# Antibody mutants against a Bacillota helix-turn-helix protein

A valine juts from one helix of this target, a helix-turn-helix protein from Bacillota, and the starting antibody Fv surrounds it with heavy-chain side chains. Nearby lie a short loop and several lysines and arginines. All structures here are computed, and every effect comes from comparing predicted interfaces, with nothing measured.

Target sequence: MIQERKVHENVELIRVAKGVTKKYIADKLGLSLQGYRHIGNGAVSLDVERLKIIADALGEDVKIFFKSELTDEVINRINNSIHNK

Starting antibody: VH: EVQLQESGPSLVKPSQTLSLTCSVTGDSDLDDRRSWIRKFPGNKLEYMGYIYGNVITYYHPSLKSRISITRDTSKNQHYLQLSSVTTEDTATYYCANENPTYWGEGTLVTVSA VL: DIVLTQSPATLSVTPGDSVSLSCRASQSIGEDIHWYQQKSHESPRLLIKYSNELQSGIPSRFSGSGSGTDFTLSINSVETEDFGMYFCQQLFIRPYTFGGGTKLEIK

The two are predicted to dock like this:
Amino acid sequence: MIQERKVHENVELIRVAKGVTKKYIADKLGLSLQGYRHIGNGAVSLDVERLKIIADALGEDVKIFFKSELTDEVINRINNSIHNK
Amino acid sequence: EVQLQESGPSLVKPSQTLSLTCSVTGDSDLDDRRSWIRKFPGNKLEYMGYIYGNVITYYHPSLKSRISITRDTSKNQHYLQLSSVTTEDTATYYCANENPTYWGEGTLVTVSA
Amino acid sequence: DIVLTQSPATLSVTPGDSVSLSCRASQSIGEDIHWYQQKSHESPRLLIKYSNELQSGIPSRFSGSGSGTDFTLSINSVETEDFGMYFCQQLFIRPYTFGGGTKLEIK
């Protein structure tokens, strides 16, 4: 059984899969690098308005972060693109 | 303090597979990225690739047909396999974590007949 | 691939001098650049993150600046332990690339 991940965990997986830096996301959010690190590791709550900005910055529909199955589908697409090209 | 150490053979014959192990001690709270970098003779550095969260891998395009990066979280180790080596793969190999923040000591691998 | 051009290739100085090392990117990379020091027979050591963030444990005589394509590592009052190689690395777009290095040597 695949365990459902928290939203911030799915965000970090997509960020890394796309090669996007924490600094870039922090800048898009108007936060310091440390401010984003706390969101990414779950020490600070990730509100919906910030999630929308993150989704836009990552070029994904916000809905994928709410379901690990959808997140995994995006990761698989990215991995296949990197390894097949 | 975080310490990384490479281990594996220092001499590999052409066409064989180069296999290295990185052992990490000291801290498990770091970013979940584990990577390999190599330094060629003449001081040219190449970021070979990484594994993140046991799921996400990235490989340098020039290597992606020959490289595999894996990890064993329970041993706090990550591994490099580079197949079909040639003398052009002679380099000092470093393991690292993050982007990188911490580098291993490096191990010279010579590919020679 | 993004090419990082470091200059000068070699910089000869006397301890106590202040120096600046240049790294120029072939396209804009924002502030996504790290600086490393590598002394003889040692592994690289991270000095500066994201253009201007000093890594923990690095002396304050090191500083970094720049955005876009032109970046500078500055060393205020070089000490004898500072001699060695300095590399920049971009983390903006994969493959992540390094500059060719600047050798800081004693005059």
């Amino acid at each position: 059984m695949i365990q459902e991940r928290k939203v911030h965990e799915n965000v970090e997986l997509i960020r890394v899969a796309k090669g996007v830096t924490k600094k870039y996301i922090a800048d898009k959010l108007g936060l310091s690098l440390q401010g984003y690190r706390h969101i990414g590791n779950g020490a600070v709550s990730l509100d919906v308005e910030r999630l929308k900005i993150i989704a836009d910055a990552l070029g994904e529909d916000v809905k994928i972060f709410f379901k690990s199955e959808l997140t995994d589908e995006v990761i698989n697409r990215i991995n296949n693109s990197i390894h097949n090209k | 303090e975080v310490q990384l150490q490479e281990s594996g053979p220092s001499l590999v014959k052409p066409s064989q597979t180069l296999s290295l192990t990185c052992s990490v001690t000291g801290d498990s709270d770091l970013d979940d990225r584990r990577s390999w970098i190599r330094k060629f003779p003449g001081n040219k550095l190449e970021y070979m690739g990484y594994i993140y969260g046991n799921v996400i891998t990235y490989y340098h395009p020039s290597l992606k047909s020959r490289i595999s990066i894996t990890r064993d979280t329970s041993k706090n180790q990550h591994y490099l396999q580079l197949s079909s080596v040639t003398t052009e793969d002679t380099a000092t190999y470093y393991c690292a974590n993050e982007n990188p923040t911490y580098w291993g000591e490096g191990t010279l691998v010579t590919v020679s007949a | 691939d993004i090419v990082l051009t470091q200059s000068p290739a070699t910089l000869s100085v006397t301890p106590g001098d202040s120096v600046s090392l240049s790294c120029r990117a072939s396209q804009s990379i924002g502030e996504d650049i790290h600086w490393y020091q590598q002394k003889s027979h040692e592994s690289p050591r991270l000095l500066i993150k994201y253009s201007n963030e000093l890594q923990s444990g690095i002396p304050s005589r090191f500083s970094g600046s720049g955005s876009g394509t032109d970046f500078t590592l500055s060393i205020n009052s070089v000490e004898t332990e500072d001699f060695g190689m300095y590399f920049c690395q971009q983390l903006f777009i994969r493959p992540y690339t390094f500059g060719g290095g600047t050798k800081l040597e004693i005059k």

Residues are numbered sequentially along each chain, without an antibody numbering scheme. Antibody residues are labelled heavy or light, and each mutant is compared with the reference, the best design up to that point.

At the outset, heavy Tyr50, Tyr52 and Ile56 cover the target's Val16, with the latter two also reaching its Leu13. Light Arg94 hydrogen-bonds to the backbone of target Ala17. Heavy Asp31 and light Glu31 form salt bridges with target Lys22 and Lys23, respectively.

## The heavy and light tyrosines at position 50

Heavy D31N + heavy Y59S + light Y50K is predicted to bind far worse. In the reference, heavy Asp31 pairs with target Lys22, light Tyr50 lies against target Lys23 and Leu33, and heavy Tyr59 has no lasting contact. The mutant cannot be placed with confidence, so its own contacts are unknown. Removing an acid and adding a lysine beside a basic surface is a plausible cause, although no single mutation can be blamed.

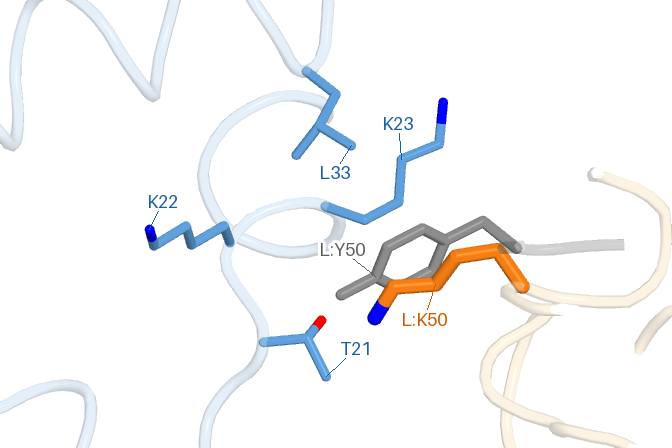
Light Y50K is shown near target Thr21, Lys22, Lys23 and Leu33, with the old side chain gray, the new one orange and target residues blue. Each close-up shows one of several predicted models, with close polar atoms joined by dashes; some don't hold up in repeat predictions, and the text doesn't count them.

With heavy Y50V + heavy T57L + light Y96F, the modelled interface deteriorates sharply. Heavy Tyr50 both covers target Val16 and hydrogen-bonds to its backbone, whereas valine is short and has no hydroxyl. Heavy Thr57 only grazes target Asn79 and His83, as light Tyr96 does target Gly19. No reliable pose emerges, and the heavy tyrosine is the natural suspect because it has the most to lose.

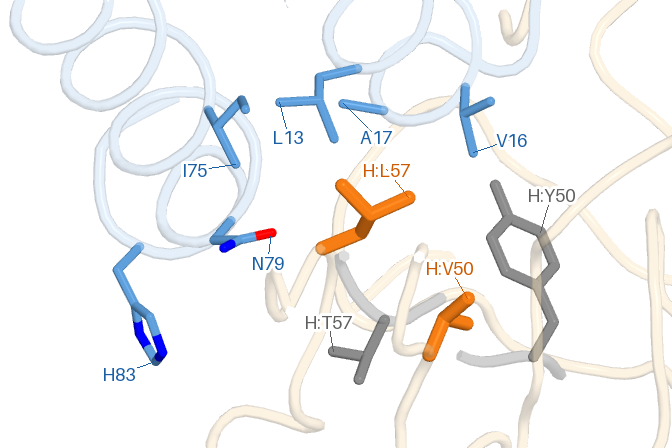
Heavy T57L and Y50V are shown with target Leu13, Val16, Ala17, Ile75, Asn79 and His83.

Heavy Y50R + light L91S is also predicted to bind much worse. Light Leu91 merely brushes target Thr21, so attention again falls on heavy Tyr50. Arginine can donate hydrogen bonds, but it offers a flexible, charged chain where target Val16 had a flat ring against it. That reading is an inference, since the mutant's position is uncertain. The starting design remains the reference.

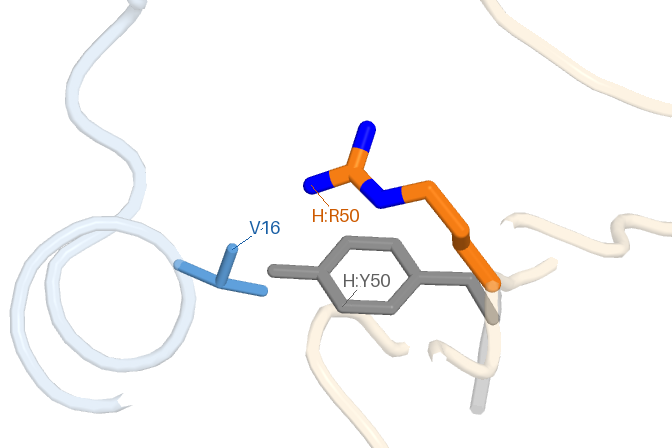
Heavy Y50R, laid onto the reference pose, is shown beside target Val16.

## The basic rim and the light-chain loops

The modelled interface deteriorates with light E31Q + light R94M. Glutamine keeps the shape of light Glu31 but lacks the charge that pairs with target Lys23. Methionine keeps much of the length of light Arg94, yet its side chain cannot donate a hydrogen bond to the backbone of target Ala17. Either loss could matter, and there is no trustworthy pose to tell them apart.

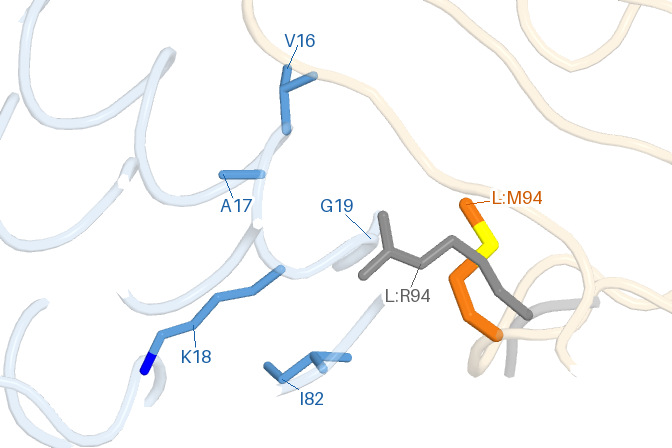
Light R94M is shown with target Val16, Ala17, Lys18, Gly19 and Ile82.

Light E31R on its own is predicted to bind worse. It replaces the salt-bridge partner of target Lys23 with a positive charge, and the antibody no longer settles into a clear position. Repulsion from the lysine is a reasonable explanation, and the reference keeps its glutamate.

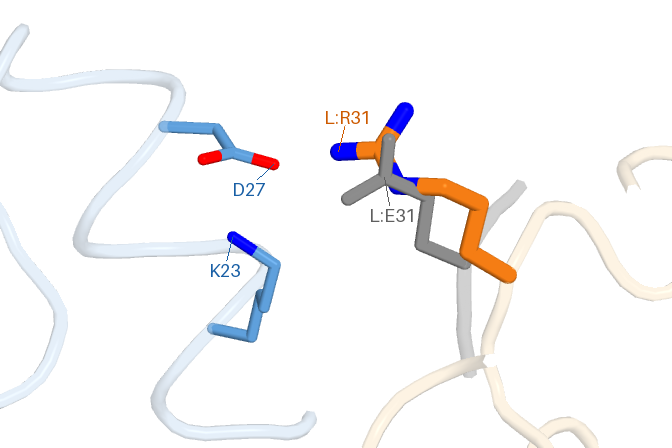
Light E31R is shown near target Lys23 and Asp27.

With heavy N99E, the modelled interface improves greatly. Heavy Asn99, in CDR-H3, has no persistent partner, while the longer, negative glutamate forms a salt bridge with target Arg37. That arginine starts out close to light Lys49, so an acid may also ease a crowding of positive charge. The bridge from light Glu31 to target Lys23 drops out, showing that a design can advance without it. This mutant becomes the reference.

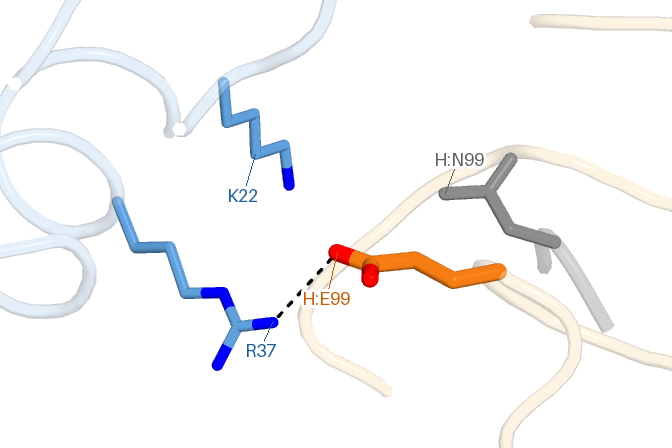
Heavy N99E is shown with target Lys22 and Arg37.

Light Y96F, now tested alone, is predicted to bind worse. The tyrosine only skims target Gly19, and without the hydroxyl even that contact fades. Elsewhere, heavy Ile56 reaches target Ile75, light Glu31 regains target Lys23, and light Asp32 hydrogen-bonds to target Thr21. These gains leave the decline poorly explained by the contacts, and the mutation is set aside.

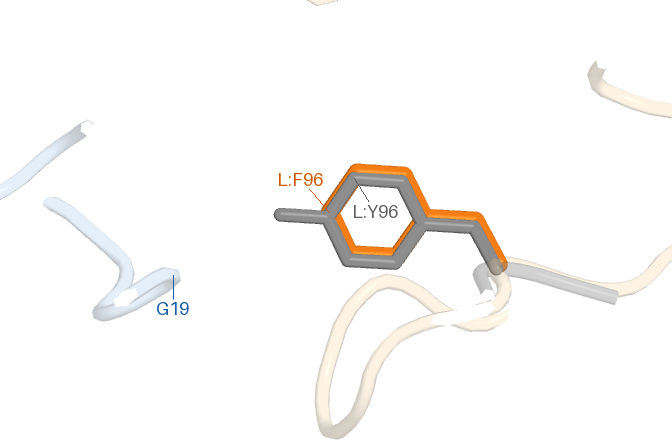
Light Y96F is shown beside target Gly19.

Light E31D + light D32Q is predicted to bind far better. In the reference, these CDR-L1 positions make only glancing contact with the target. Now light Asp31 forms a salt bridge with target Lys23, despite lying near the like-charged target Asp27. Light Gln32 rests against target Thr21 and hydrogen-bonds to it, which suits a longer, neutral amide facing a small polar residue.

The fit also changes farther away. Light Phe92 meets target Tyr24, light Arg94 lies along target Lys18, and heavy Ile56 reaches target Ile75. Heavy Tyr52 loses touch with target Glu12, while heavy Arg33 is no longer close to the like-charged target Arg15. The two mutations share the credit and pass together into the new reference.

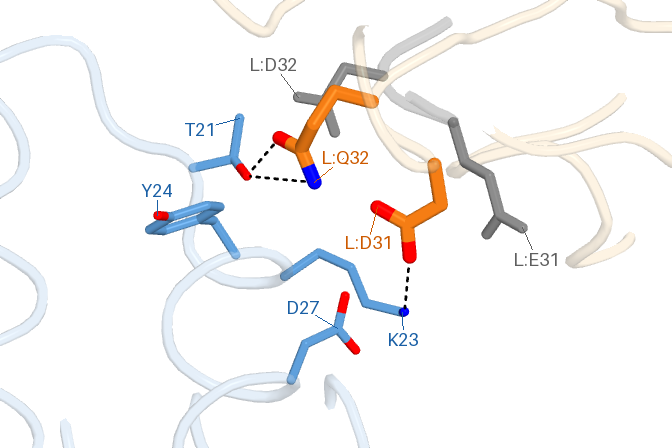
Light D32Q and E31D are shown with target Thr21, Lys23, Tyr24 and Asp27.

## The hydrophobic helix face and the Gly19 loop

Heavy I56S + light F92Y causes the modelled interface to deteriorate severely. In the reference, heavy Ile56 nestles among target Leu13, Val16, Ala17 and Ile75, and a small, polar serine would leave much of that patch uncovered. Light Tyr92 adds a hydroxyl to the ring that meets target Tyr24. The mutant has no dependable pose, though losing the isoleucine looks like the larger chemical change.

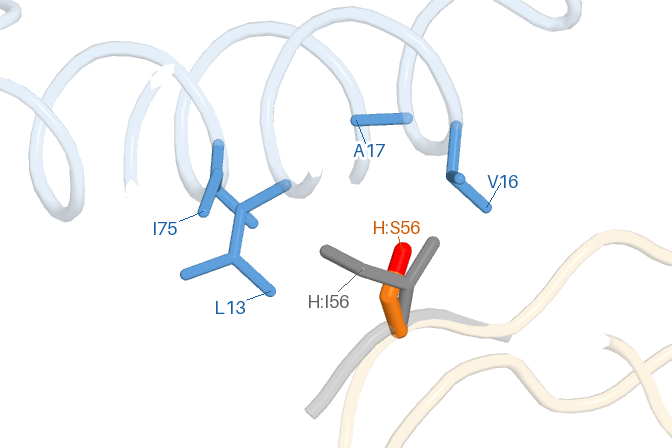
Heavy I56S, laid onto the reference pose, is shown with target Leu13, Val16, Ala17 and Ile75.

Predicted binding is much worse for heavy I56Q + light Y96L too. Glutamine restores bulk at heavy position 56 but brings a polar amide to the same hydrophobic patch. Leucine gives up the hydrogen bond that light Tyr96 makes to the backbone of target Gly19 in the current reference. Again the placement is unresolved. Both replacements of heavy Ile56 are consistent with a need for a nonpolar side chain, though neither is tested alone.

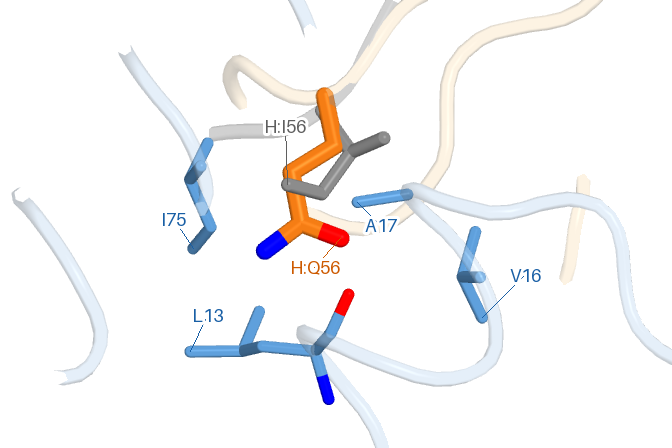
Heavy I56Q, superposed on the reference pose, is shown with target Leu13, Val16, Ala17 and Ile75.

The modelled interface improves with heavy L30T + heavy G53D + light Y96F. Neither heavy position has a stable target contact before or after. Light Phe96 trades the hydrogen bond for nonpolar contact with target Gly19, whose lack of a side chain lets a ring come close. Meanwhile heavy Asp32 gains a salt bridge with target Arg15, and heavy Arg33 settles against target Val16.

The heavy mutations may act indirectly by reshaping their loops. Light Y96F was unfavorable alone in an earlier reference, so its effect may depend on its surroundings, or the other mutations may outweigh it. All three are carried into the new reference.

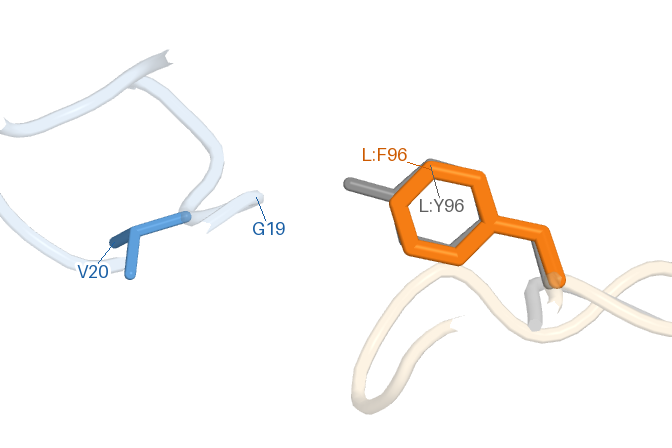
Light Y96F is shown with target Gly19 and Val20.

Heavy V55E is predicted to bind far worse. Heavy Val55 sits against target Leu13, whereas the glutamate finds no lasting partner and the antibody shifts. Heavy Tyr50 loses both its packing and its hydrogen bond at target Val16. Heavy Arg33 leaves that valine for target Gly19 and Thr21, and heavy Asp32 comes against target Lys22, but these new contacts do not compensate. Although acids can suit the basic rim, one beside this hydrophobic patch appears to unseat the interface.

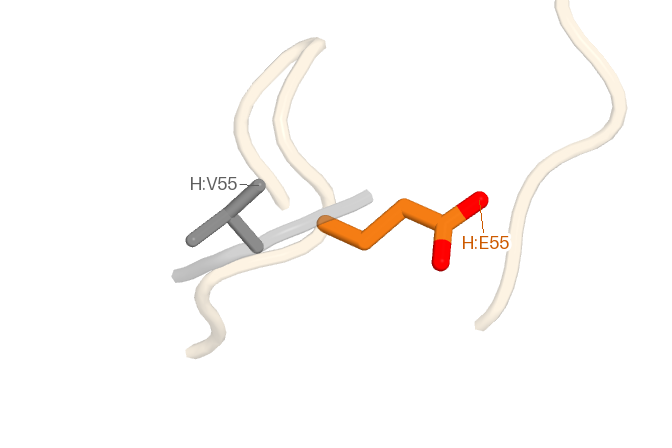
Heavy V55E is shown with the old antibody laid onto the new pose, where no target residue is close enough to be drawn.

## Around Arg15, Val16 and Thr21

For heavy R33Q + light Q32D + light R94L, the modelled interface deteriorates heavily. In the reference, heavy Arg33 leans on target Val16 and light Gln32 engages target Thr21. Light Arg94 runs along target Lys18 and Gly19 while hydrogen-bonding to the backbone of target Ala17. Every replacement is shorter, so lost reach may be the common problem, but no convincing pose is available to check.

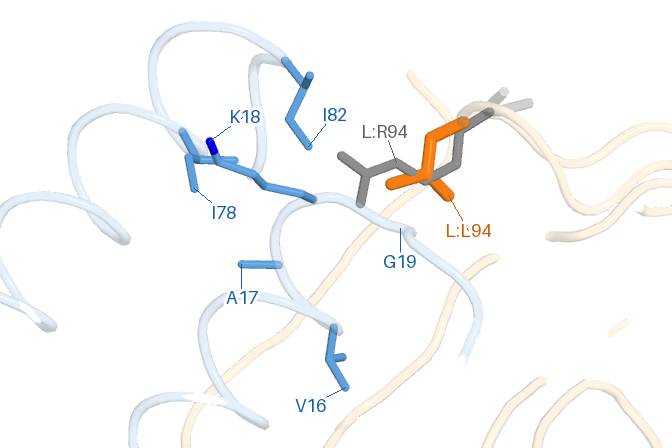
Light R94L is shown with target Val16, Ala17, Lys18, Gly19, Ile78 and Ile82.

Heavy D32W + light Y50Q + light E53Q is predicted to bind much worse. It removes the charges behind the reference's salt bridges from heavy Asp32 to target Arg15 and from light Glu53 to target Lys23. It also takes away the light Tyr50 ring that spans target Thr21, Lys23 and Leu33. The model cannot place this mutant reliably, and the bulk of tryptophan may add to the difficulty.

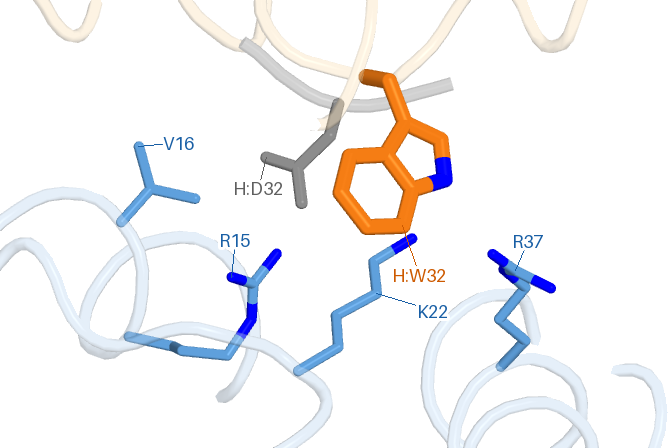
Heavy D32W, laid onto the reference pose, is shown with target Arg15, Val16, Lys22 and Arg37.

With heavy Y50D + light F96P, the modelled interface deteriorates markedly. The old rings cover target Val16 and Gly19, but neither aspartate nor proline keeps a steady contact, and the hydrogen bond from heavy Tyr50 is gone. Heavy Asp32 also loses target Arg15, and heavy Arg33 loses target Val16. Light Arg94 picks up a hydrogen bond to the backbone of that valine, apparently too little to replace the rings. The reference is unchanged.

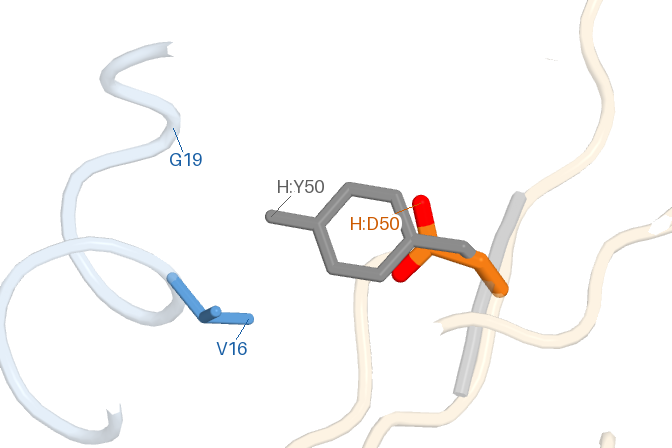
Heavy Y50D is shown with target Val16 and Gly19.

## What the target wants from a binder

The best design carries heavy L30T + G53D + N99E and light E31D + D32Q + Y96F. It is predicted to bind far better than the start, and its modelled interface is confident.

Final antibody: VH: EVQLQESGPSLVKPSQTLSLTCSVTGDSDTDDRRSWIRKFPGNKLEYMGYIYDNVITYYHPSLKSRISITRDTSKNQHYLQLSSVTTEDTATYYCANEEPTYWGEGTLVTVSA VL: DIVLTQSPATLSVTPGDSVSLSCRASQSIGDQIHWYQQKSHESPRLLIKYSNELQSGIPSRFSGSGSGTDFTLSINSVETEDFGMYFCQQLFIRPFTFGGGTKLEIK

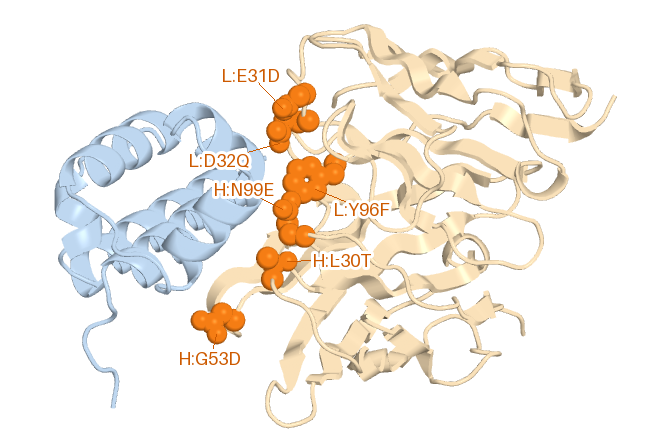
The whole final complex is shown with the target pale blue, the antibody pale orange and the side chains that differ from the start as orange spheres.

The predictions favor a nonpolar cover over target Leu13, Val16 and Ala17, supplied by heavy Tyr50, Tyr52, Val55 and Ile56. Tyrosine suits heavy position 50 because it offers both a ring and a hydrogen bond to the backbone. Along the neighboring stretch of target, they favor a long hydrogen-bond donor at light 94, a neutral amide at light 32 facing Thr21, and aromatic rings at light 50, 92 and 96.

Around the rim, they favor acids: heavy Asp32 facing target Arg15, and light Asp31 and Glu53 facing target Lys23. Heavy Glu99 gives a large predicted gain when introduced, although its bridge to target Arg37 is not among the final design's contacts.

The predictions argue against a positive charge facing target Lys23, polar or charged replacements on the hydrophobic patch, and trimming the side chains that reach the target's backbone. The evidence is most direct for the single mutations at heavy 55, heavy 99 and light 31, while most other preferences are inferred from combined mutations.